Scientist: The target is a bacterial protein containing a TrfB transcriptional repressor domain, and the binder is an antibody Fv.

Target: MTEKQFEALAKLIRLRGGVSQEAARLVLVEGRQQVEVAAVLNTTPQAVANVIRRCKTAIELAKTVSDEPDER

Starting design: VH: QVQLVESGPALVKPTQTLTLTCSFSGFSLSTKGVYVSWIRQPPGKALEWLALIEHDDYKFYSSSLKTRLTISKDTSKSQVVLTMTNMDPVDTATYYCAREYYDDDDDPSPFDLWGRGTLVTVSS VL: QPVLTQPPSASGTPGQRVTISCSGSSSNIDLFGASWYQQVPGTAPKLLIYGNNKRPSGVPDRFSGSKSATSASLAISGLQSEDEADYYCAALDLILGNLVVFGGGTKLTVL

Backbone model:
């Protein structure tokens, strides 16, 4: 995804610029592997996996909302 | 000491506009990750979230009440103001302001600090 | 109906362990976790648990929390008469109209 898309996603799920936000950016925008990102940011693979899971859950919920008919 | 205090108590008539002020000390709304909400509780009933304002002036409202609510802040006065139009007897409740502080992006902050509450009675 | 579902009441005797459930969905508890509040009648709510299982300073360690998928649980071990209160779960919500959602509350009676 693009940097702009990631900034919007981070706002939606209330990421506030910490280690979890940077971990998600490195995986989703730069395409790095989660284990590499955990090592680089001095965090755990489990913490990185959790923030990526939250991101993917939010994306799937947003797709579901977007596929519904627009009701003004 | 860190605290919030709601203005009141208040007695309003049906159809009137309610204005509540939350005055706080020991923290600033300009701090990133700080939010202030209004929450109400009718006598003997559950808590109901009403509105929230964050440090960069984003505002969120309860979907069922959004046409009646306005939230604003004055950071220099350490105040948050809630306005609720067209009051009805069912709006009789204790109204709280509460701080949400969010310093960890893995753990969305809860309401870690609550005011004592102010009773608002809407007379019939 | 509250977005988060709690049992309306719970009870225990002093010294017992009591649990209170909170059922949510993928748009709230699963995504954001849960927090728990104690409200003694006539007083403001107090934070007990945040981030599913974390205690703020001053909350006894006999209060604990957990999360499994879309549900959260509050546990009180070593139940004391002072624990008689109303308990509320809360979460953020991504999709529903309310940004913050509360459970309906659970009245805990200490017998």
């Amino acid at each position: 995804m693009t940097e702009k898309q990631f900034e919007a996603l981070a706002k939606l799920i209330r990421l506030r610029g910490g280690v979890s936000q940077e971990a998600a950016r490195l995986v989703l925008v730069e395409g790095r592997q989660q284990v590499e990102v955990a090592a680089v940011l001095n965090t755990t693979p489990q913490a990185v996996a959790n923030v990526i899971r939250r991101c993917k859950t939010a994306i799937e919920l947003a797709k579901t909302v977007s596929d519904e008919p627009d009701e003004r | 000491q860190v605290q919030l205090v709601e203005s009141g108590p208040a007695l309003v008539k049906p159809t009137q506009t309610l204005t509540l002020t939350c005055s706080f000390s020991g923290f600033s709304l300009s701090t990133k990750g700080v939010y202030v909400s209004w929450i109400r509780q009718p006598p003997g009933k559950a808590l109901e979230w009403l509105a929230l304002i964050e440090h960069d002036d984003y505002k969120f409202y309860s979907s069922s009440l959004k046409t009646r609510l306005t939230i604003s802040k004055d950071t220099s006065k350490s105040q948050v103001v809630l306005t609720m139009t067209n009051m009805d007897p069912v709006d009789t409740a204790t109204y709280y302001c509460a701080r949400e502080y969010y310093d960890d992006d893995d753990d969305p902050s809860p309401f870690d600090l609550w005011g004592r509450g102010t009773l608002v009675t809407v007379s019939s | 109906q509250p977005v988060l579902t709690q049992p309306p009441s719970a009870s225990g005797t002093p010294g017992q362990r009591v649990t209170i459930s909170c059922s949510g969905s993928s748009s709230n508890i699963d995504l954001f976790g849960a927090s728990w509040y104690q409200q003694v009648p006539g007083t403001a709510p107090k934070l007990l648990i945040y981030g599913n299982n974390k205690r703020p300073s001053g909350v006894p360690d006999r209060f604990s929390g957990s999360k499994s998928a879309t549900s959260a649980s509050l546990a009180i071990s070593g139940l004391q008469s002072e624990d008689e209160a109303d308990y509320y779960c809360a979460a953020l919500d991504l999709i529903l109209g309310n940004l913050v959602v509360f459970g309906g509350g659970t009245k805990l009676t200490v017998l």

Where is the site?

Colleague: It spans helical residues, including K11 to I13 and a face running from R53 to V65, and a loop carrying R14 and R16. H: and L: mark the binder's heavy and light chains, each numbered sequentially, while target residues have no prefix. All structures and outcomes here are computed predictions, not laboratory measurements.

Scientist: What happens in the first trial, L:L31W with L:F32V?

Colleague: L:L31 rests against R54 and T57, with a backbone hydrogen bond to R54, and L:F32 lies against I13. The modelled interface deteriorates. No reliable pose emerges, so neither edit can be singled out, and the start remains the current lead.

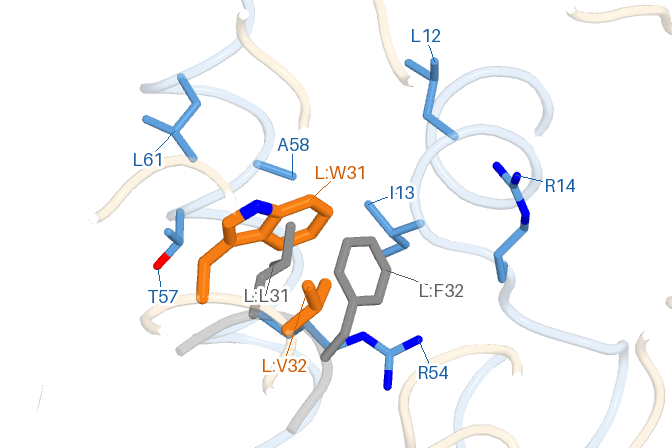
L:L31W and L:F32V near I13, R54 and T57, with old side chains gray, new ones orange and target residues blue. These views use one predicted model apiece and draw its polar contacts as dashes; some don't hold up in repeat predictions, and the text doesn't count them.

Scientist: And L:D30Q with L:L99W?

Colleague: L:D30 holds R53 through a salt bridge and a backbone hydrogen bond, while L:L99 grazes R14. This pair also makes the modelled interface deteriorate. The binder's placement is uncertain, though removing the negative charge beside R53 may contribute.

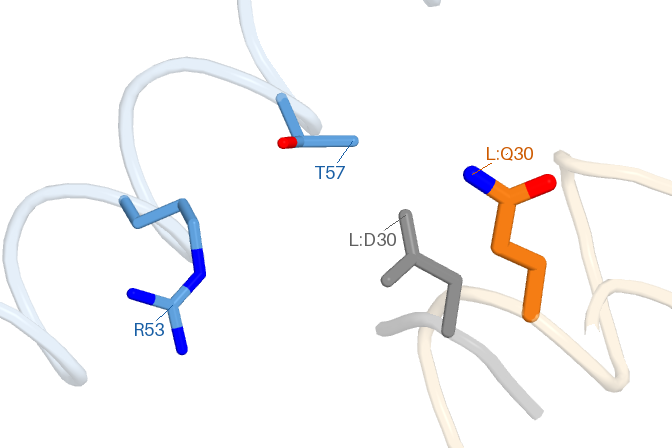
L:D30Q beside R53 and T57.

Scientist: What does L:L94M do alone?

Colleague: The leucine sits against L12, A58 and L61. With methionine the modelled interface improves, making this the current lead. The new side chain keeps those partners and reaches A62, so its length and flexibility probably suit this hydrophobic patch. The gain comes despite H:Y58 losing its packing against K11 and H:E100 its salt bridge to R14.

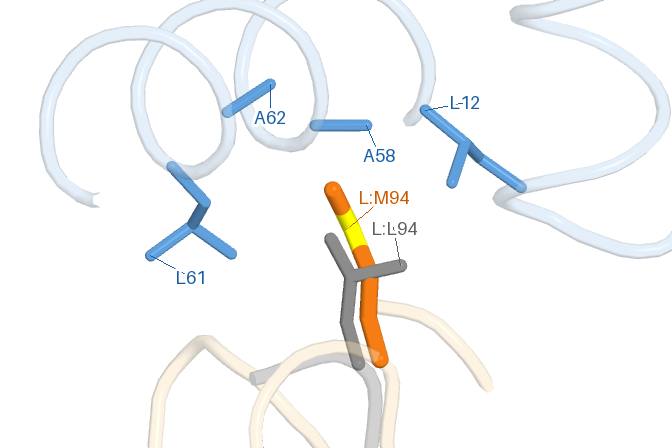
L:L94M among L12, A58, L61 and A62.

Scientist: From there, how about H:D106S with L:M94D?

Colleague: H:D106 hydrogen-bonds to S20, and L:M94 covers the patch just described. The modelled interface deteriorates sharply, with no dependable pose. Burying a carboxylate among hydrophobic residues is a likely cost, although the serine's effect cannot be separated.

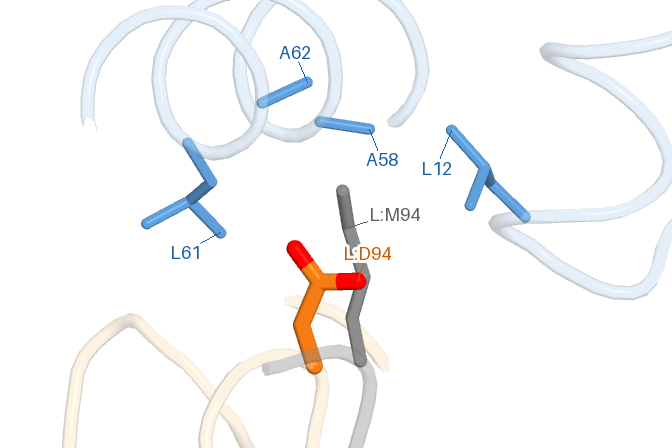
L:M94D near L12, A58, L61 and A62, with the variant laid onto the earlier pose.

Scientist: What comes of H:Y35E with L:L92F?

Colleague: In the current lead, H:Y35 leans on R16 and L:L92 only brushes R14. Here the modelled interface improves, and both edits carry forward. The glutamate forms salt bridges with R14 and R16, while the phenylalanine settles against R14. Arginine pairs well with both acids and aromatic rings, so either edit could be helping.

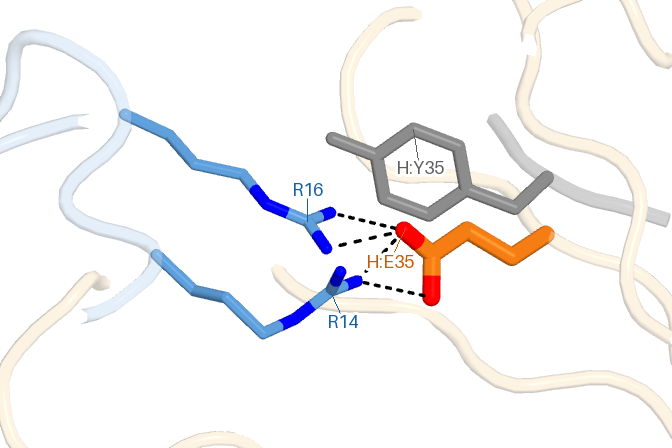
H:Y35E beside R14 and R16.

Scientist: Suppose H:E35Y restores the tyrosine, alongside L:I95K?

Colleague: H:E35 has those salt bridges, and L:I95 lies against L61 and V65. A large deterioration of the modelled interface follows. Tyrosine touches the arginines without balancing their charge, lysine merely skims V65, and the bridge from H:E54 to R16 disappears. Both charge pairing and hydrophobic packing probably suffer.

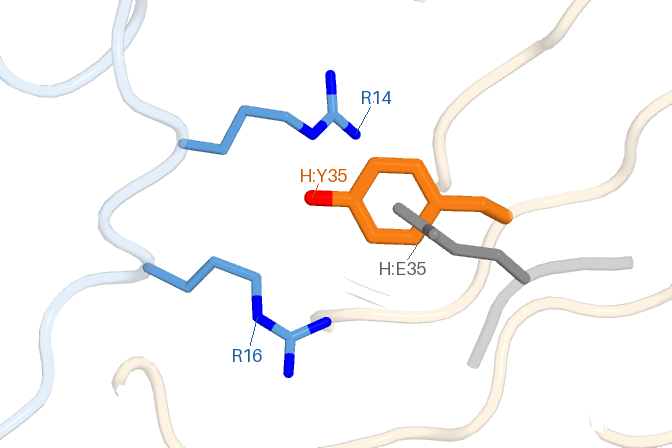
H:E35Y beside R14 and R16.

Scientist: How does H:D105Q fare?

Colleague: The aspartate contacts L15, G18 and S20, and hydrogen-bonds to the backbone of G18 and Q21. The modelled interface is essentially unchanged, so the current lead stays. Glutamine rests on V19 and bonds through its backbone to S20, while H:D106 takes over at L15 and G18. The loop seems to compensate by rearranging.

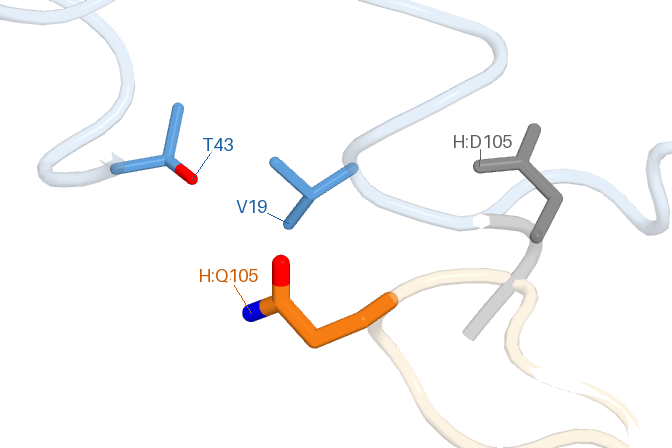
H:D105Q near V19 and T43, with the old binder laid onto the new pose.

Scientist: What about H:F60Y with H:Y102N?

Colleague: H:F60 hardly reaches R14, and H:Y102 lies against R16. The modelled interface improves, and this becomes the current lead. H:Y60 only grazes K11 and R14, while the backbones of H:N102 and H:D107 now hydrogen-bond to R16. H:E35 and H:E54 lose their bridges to R16, and H:E54 gains one to K11. The smaller asparagine may let the loop close around R16, but neither edit is tested alone.

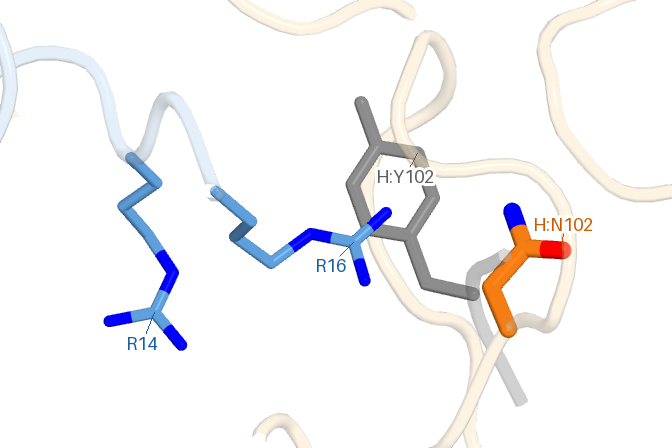
H:Y102N near R14 and R16.

Scientist: And L:L31P?

Colleague: The leucine now nestles against I13, R54, T57 and L61. With proline, the modelled interface deteriorates greatly. The backbone bond to R54 survives, but the packing vanishes, as do L:D30's backbone bond to R53 and L:M94's contact with A62. Proline is probably too short and rigid to fill this space.

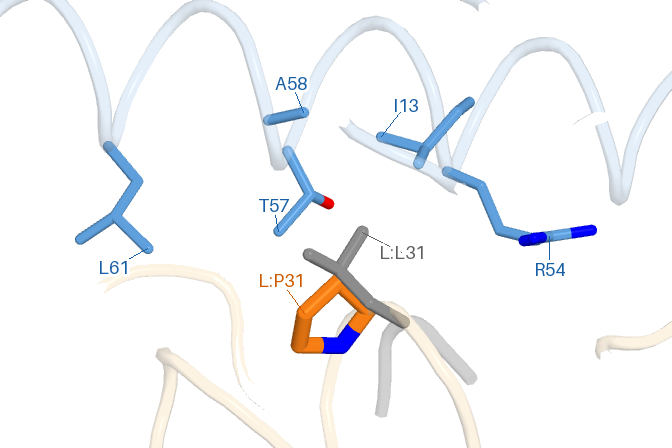
L:L31P among I13, R54, T57 and L61.

Scientist: What if L:L31K comes with H:S109I?

Colleague: L:L31 has the same packing, and H:S109 hydrogen-bonds to R16. Again the modelled interface deteriorates severely, and the binder cannot be placed with confidence. Lysine would bring positive charge near R54, and isoleucine lacks serine's hydroxyl, so either might be responsible.

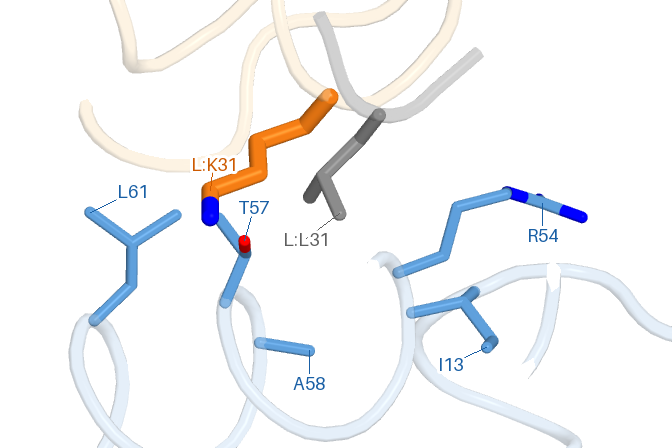
L:L31K near I13, R54, T57 and L61, with the variant laid onto the earlier pose.

Scientist: How does the trial of L:D30G with L:F32Y go?

Colleague: L:D30 pairs with R53, and L:F32 now touches I13 and R14. The modelled interface deteriorates. Tyrosine keeps that packing and adds a hydrogen bond to the L12 backbone, while glycine retains only the backbone bond to R53. The lost salt bridge may be the cost, though the larger aromatic side chain could share the blame.

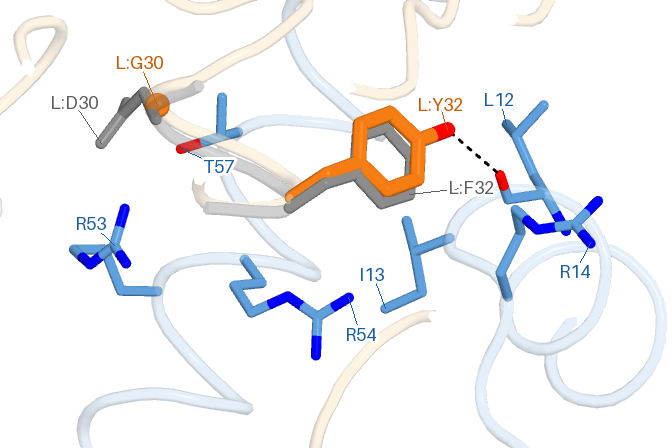
L:F32Y and L:D30G near L12, I13, R14 and R53.

Scientist: And L:F32W by itself?

Colleague: It replaces the same ring against I13 and R14, and the modelled interface deteriorates steeply. Tryptophan touches I13 and bonds to its backbone but leaves R14, which gains a hydrogen bond from H:Y60. Phenylalanine's fit appears to matter more than added hydrogen bonds.

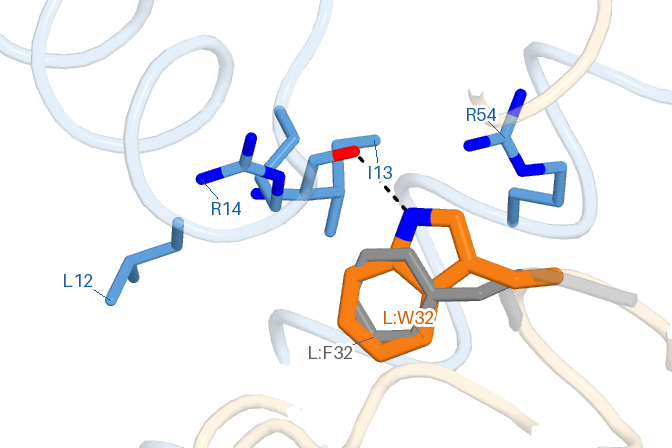
L:F32W near L12, I13, R14 and R54.

Scientist: What follows from H:E54W with L:L31Y?

Colleague: H:E54 forms salt bridges with K11 and R14, and L:L31 sits among I13, R54, T57 and L61. The deterioration of the modelled interface is large. Tryptophan simply rests on R14, although H:D56 picks up K11. Tyrosine extends the packing to A58, but L:D30 loses its backbone bond to R53 and H:D105 leaves G18. Lost charge pairing, crowding or both could explain it.

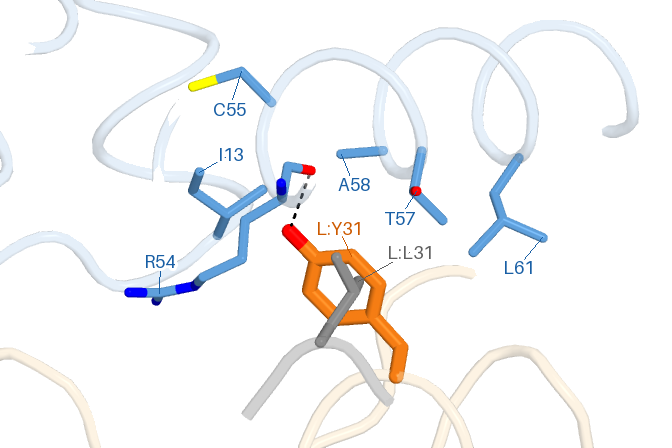
L:L31Y among I13, R54, T57, A58 and L61.

Scientist: What about L:F32W together with H:D106Y?

Colleague: H:D106 bonds to S20, and L:F32 lies against I13 and R14. The modelled interface deteriorates heavily. Tyrosine moves to N50, V51 and R54, hydrogen-bonding to R54, while tryptophan again leaves R14. Since L:F32W alone causes a large setback, it may account for this one.

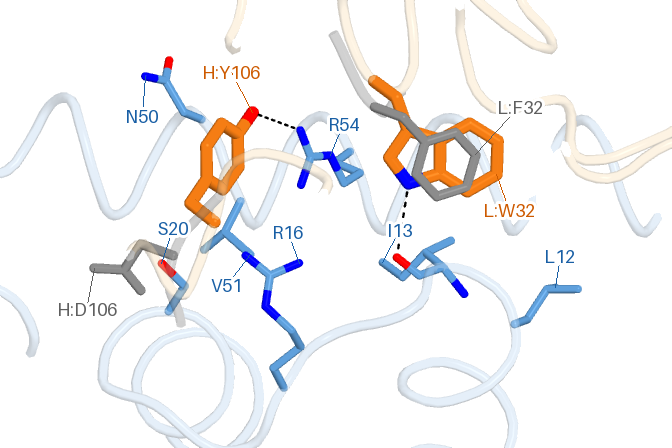
H:D106Y and L:F32W near I13, S20, N50, V51 and R54.

Scientist: And H:Y60L with H:D106G?

Colleague: H:Y60 lightly touches K11 and R14, and H:D106 has its bond to S20. With these edits the modelled interface deteriorates. Leucine finds no lasting contact, and glycine only brushes R54. H:D107 loses its backbone bond to R16, although H:E35 regains its bridge there. Glycine may loosen the loop, but its share is unclear.

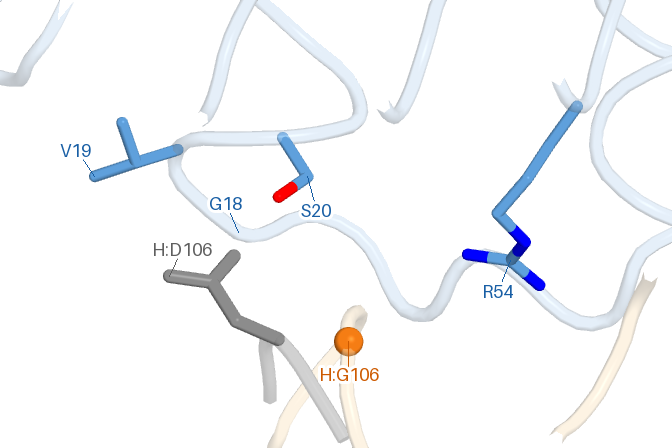
H:D106G near G18, V19, S20 and R54.

Scientist: What does H:E100Q change?

Colleague: In the current lead, H:E100 has no consistent partner on the target. The modelled interface holds about level, and the edit is not kept. Glutamine finds no partner either, which suggests this charge is dispensable here.

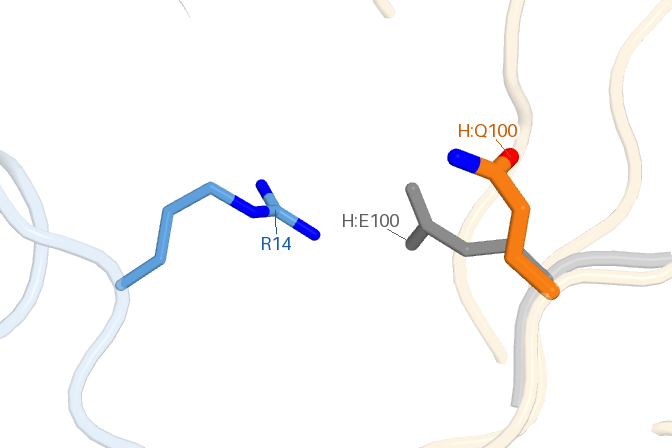
H:E100Q near R14.

Scientist: Which design is best overall?

Colleague: The one carrying L:L94M, H:Y35E, L:L92F, H:F60Y and H:Y102N. Its modelled interface improves greatly on the start and is predicted with confidence.

Final design: VH: QVQLVESGPALVKPTQTLTLTCSFSGFSLSTKGVEVSWIRQPPGKALEWLALIEHDDYKYYSSSLKTRLTISKDTSKSQVVLTMTNMDPVDTATYYCAREYNDDDDDPSPFDLWGRGTLVTVSS VL: QPVLTQPPSASGTPGQRVTISCSGSSSNIDLFGASWYQQVPGTAPKLLIYGNNKRPSGVPDRFSGSKSATSASLAISGLQSEDEADYYCAAFDMILGNLVVFGGGTKLTVL

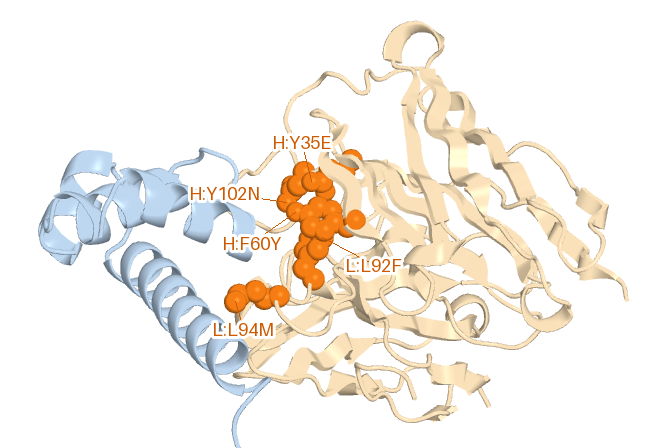
The final complex, with the target pale blue, the binder pale orange and side chains that differ from the start as orange spheres.

Scientist: So what does this target want from a binder?

Colleague: The predictions favor well-fitted hydrophobic side chains on the helices: L:M94 reaching from L12 to A62, L:I95 against L61 and V65, L:L31 between I13 and the R54 helix, and L:F32 against I13 and R14. Single edits support the choices of L:M94, L:L31 and L:F32.

Around the basic residues, they favor acids: H:E35 at R14, H:E54 at K11 and R14, and L:D30 at R53. L:F92 adds a ring against R14, the polar loop around H:N102 hydrogen-bonds to R16, and H:D106 holds S20. These preferences come from paired edits and are less certain.

They disfavor putting charge on the hydrophobic face, removing the acids that form salt bridges, and placing proline at L:L31 or tryptophan at L:F32. Extra contacts from a bulkier side chain are no guarantee of better predicted binding.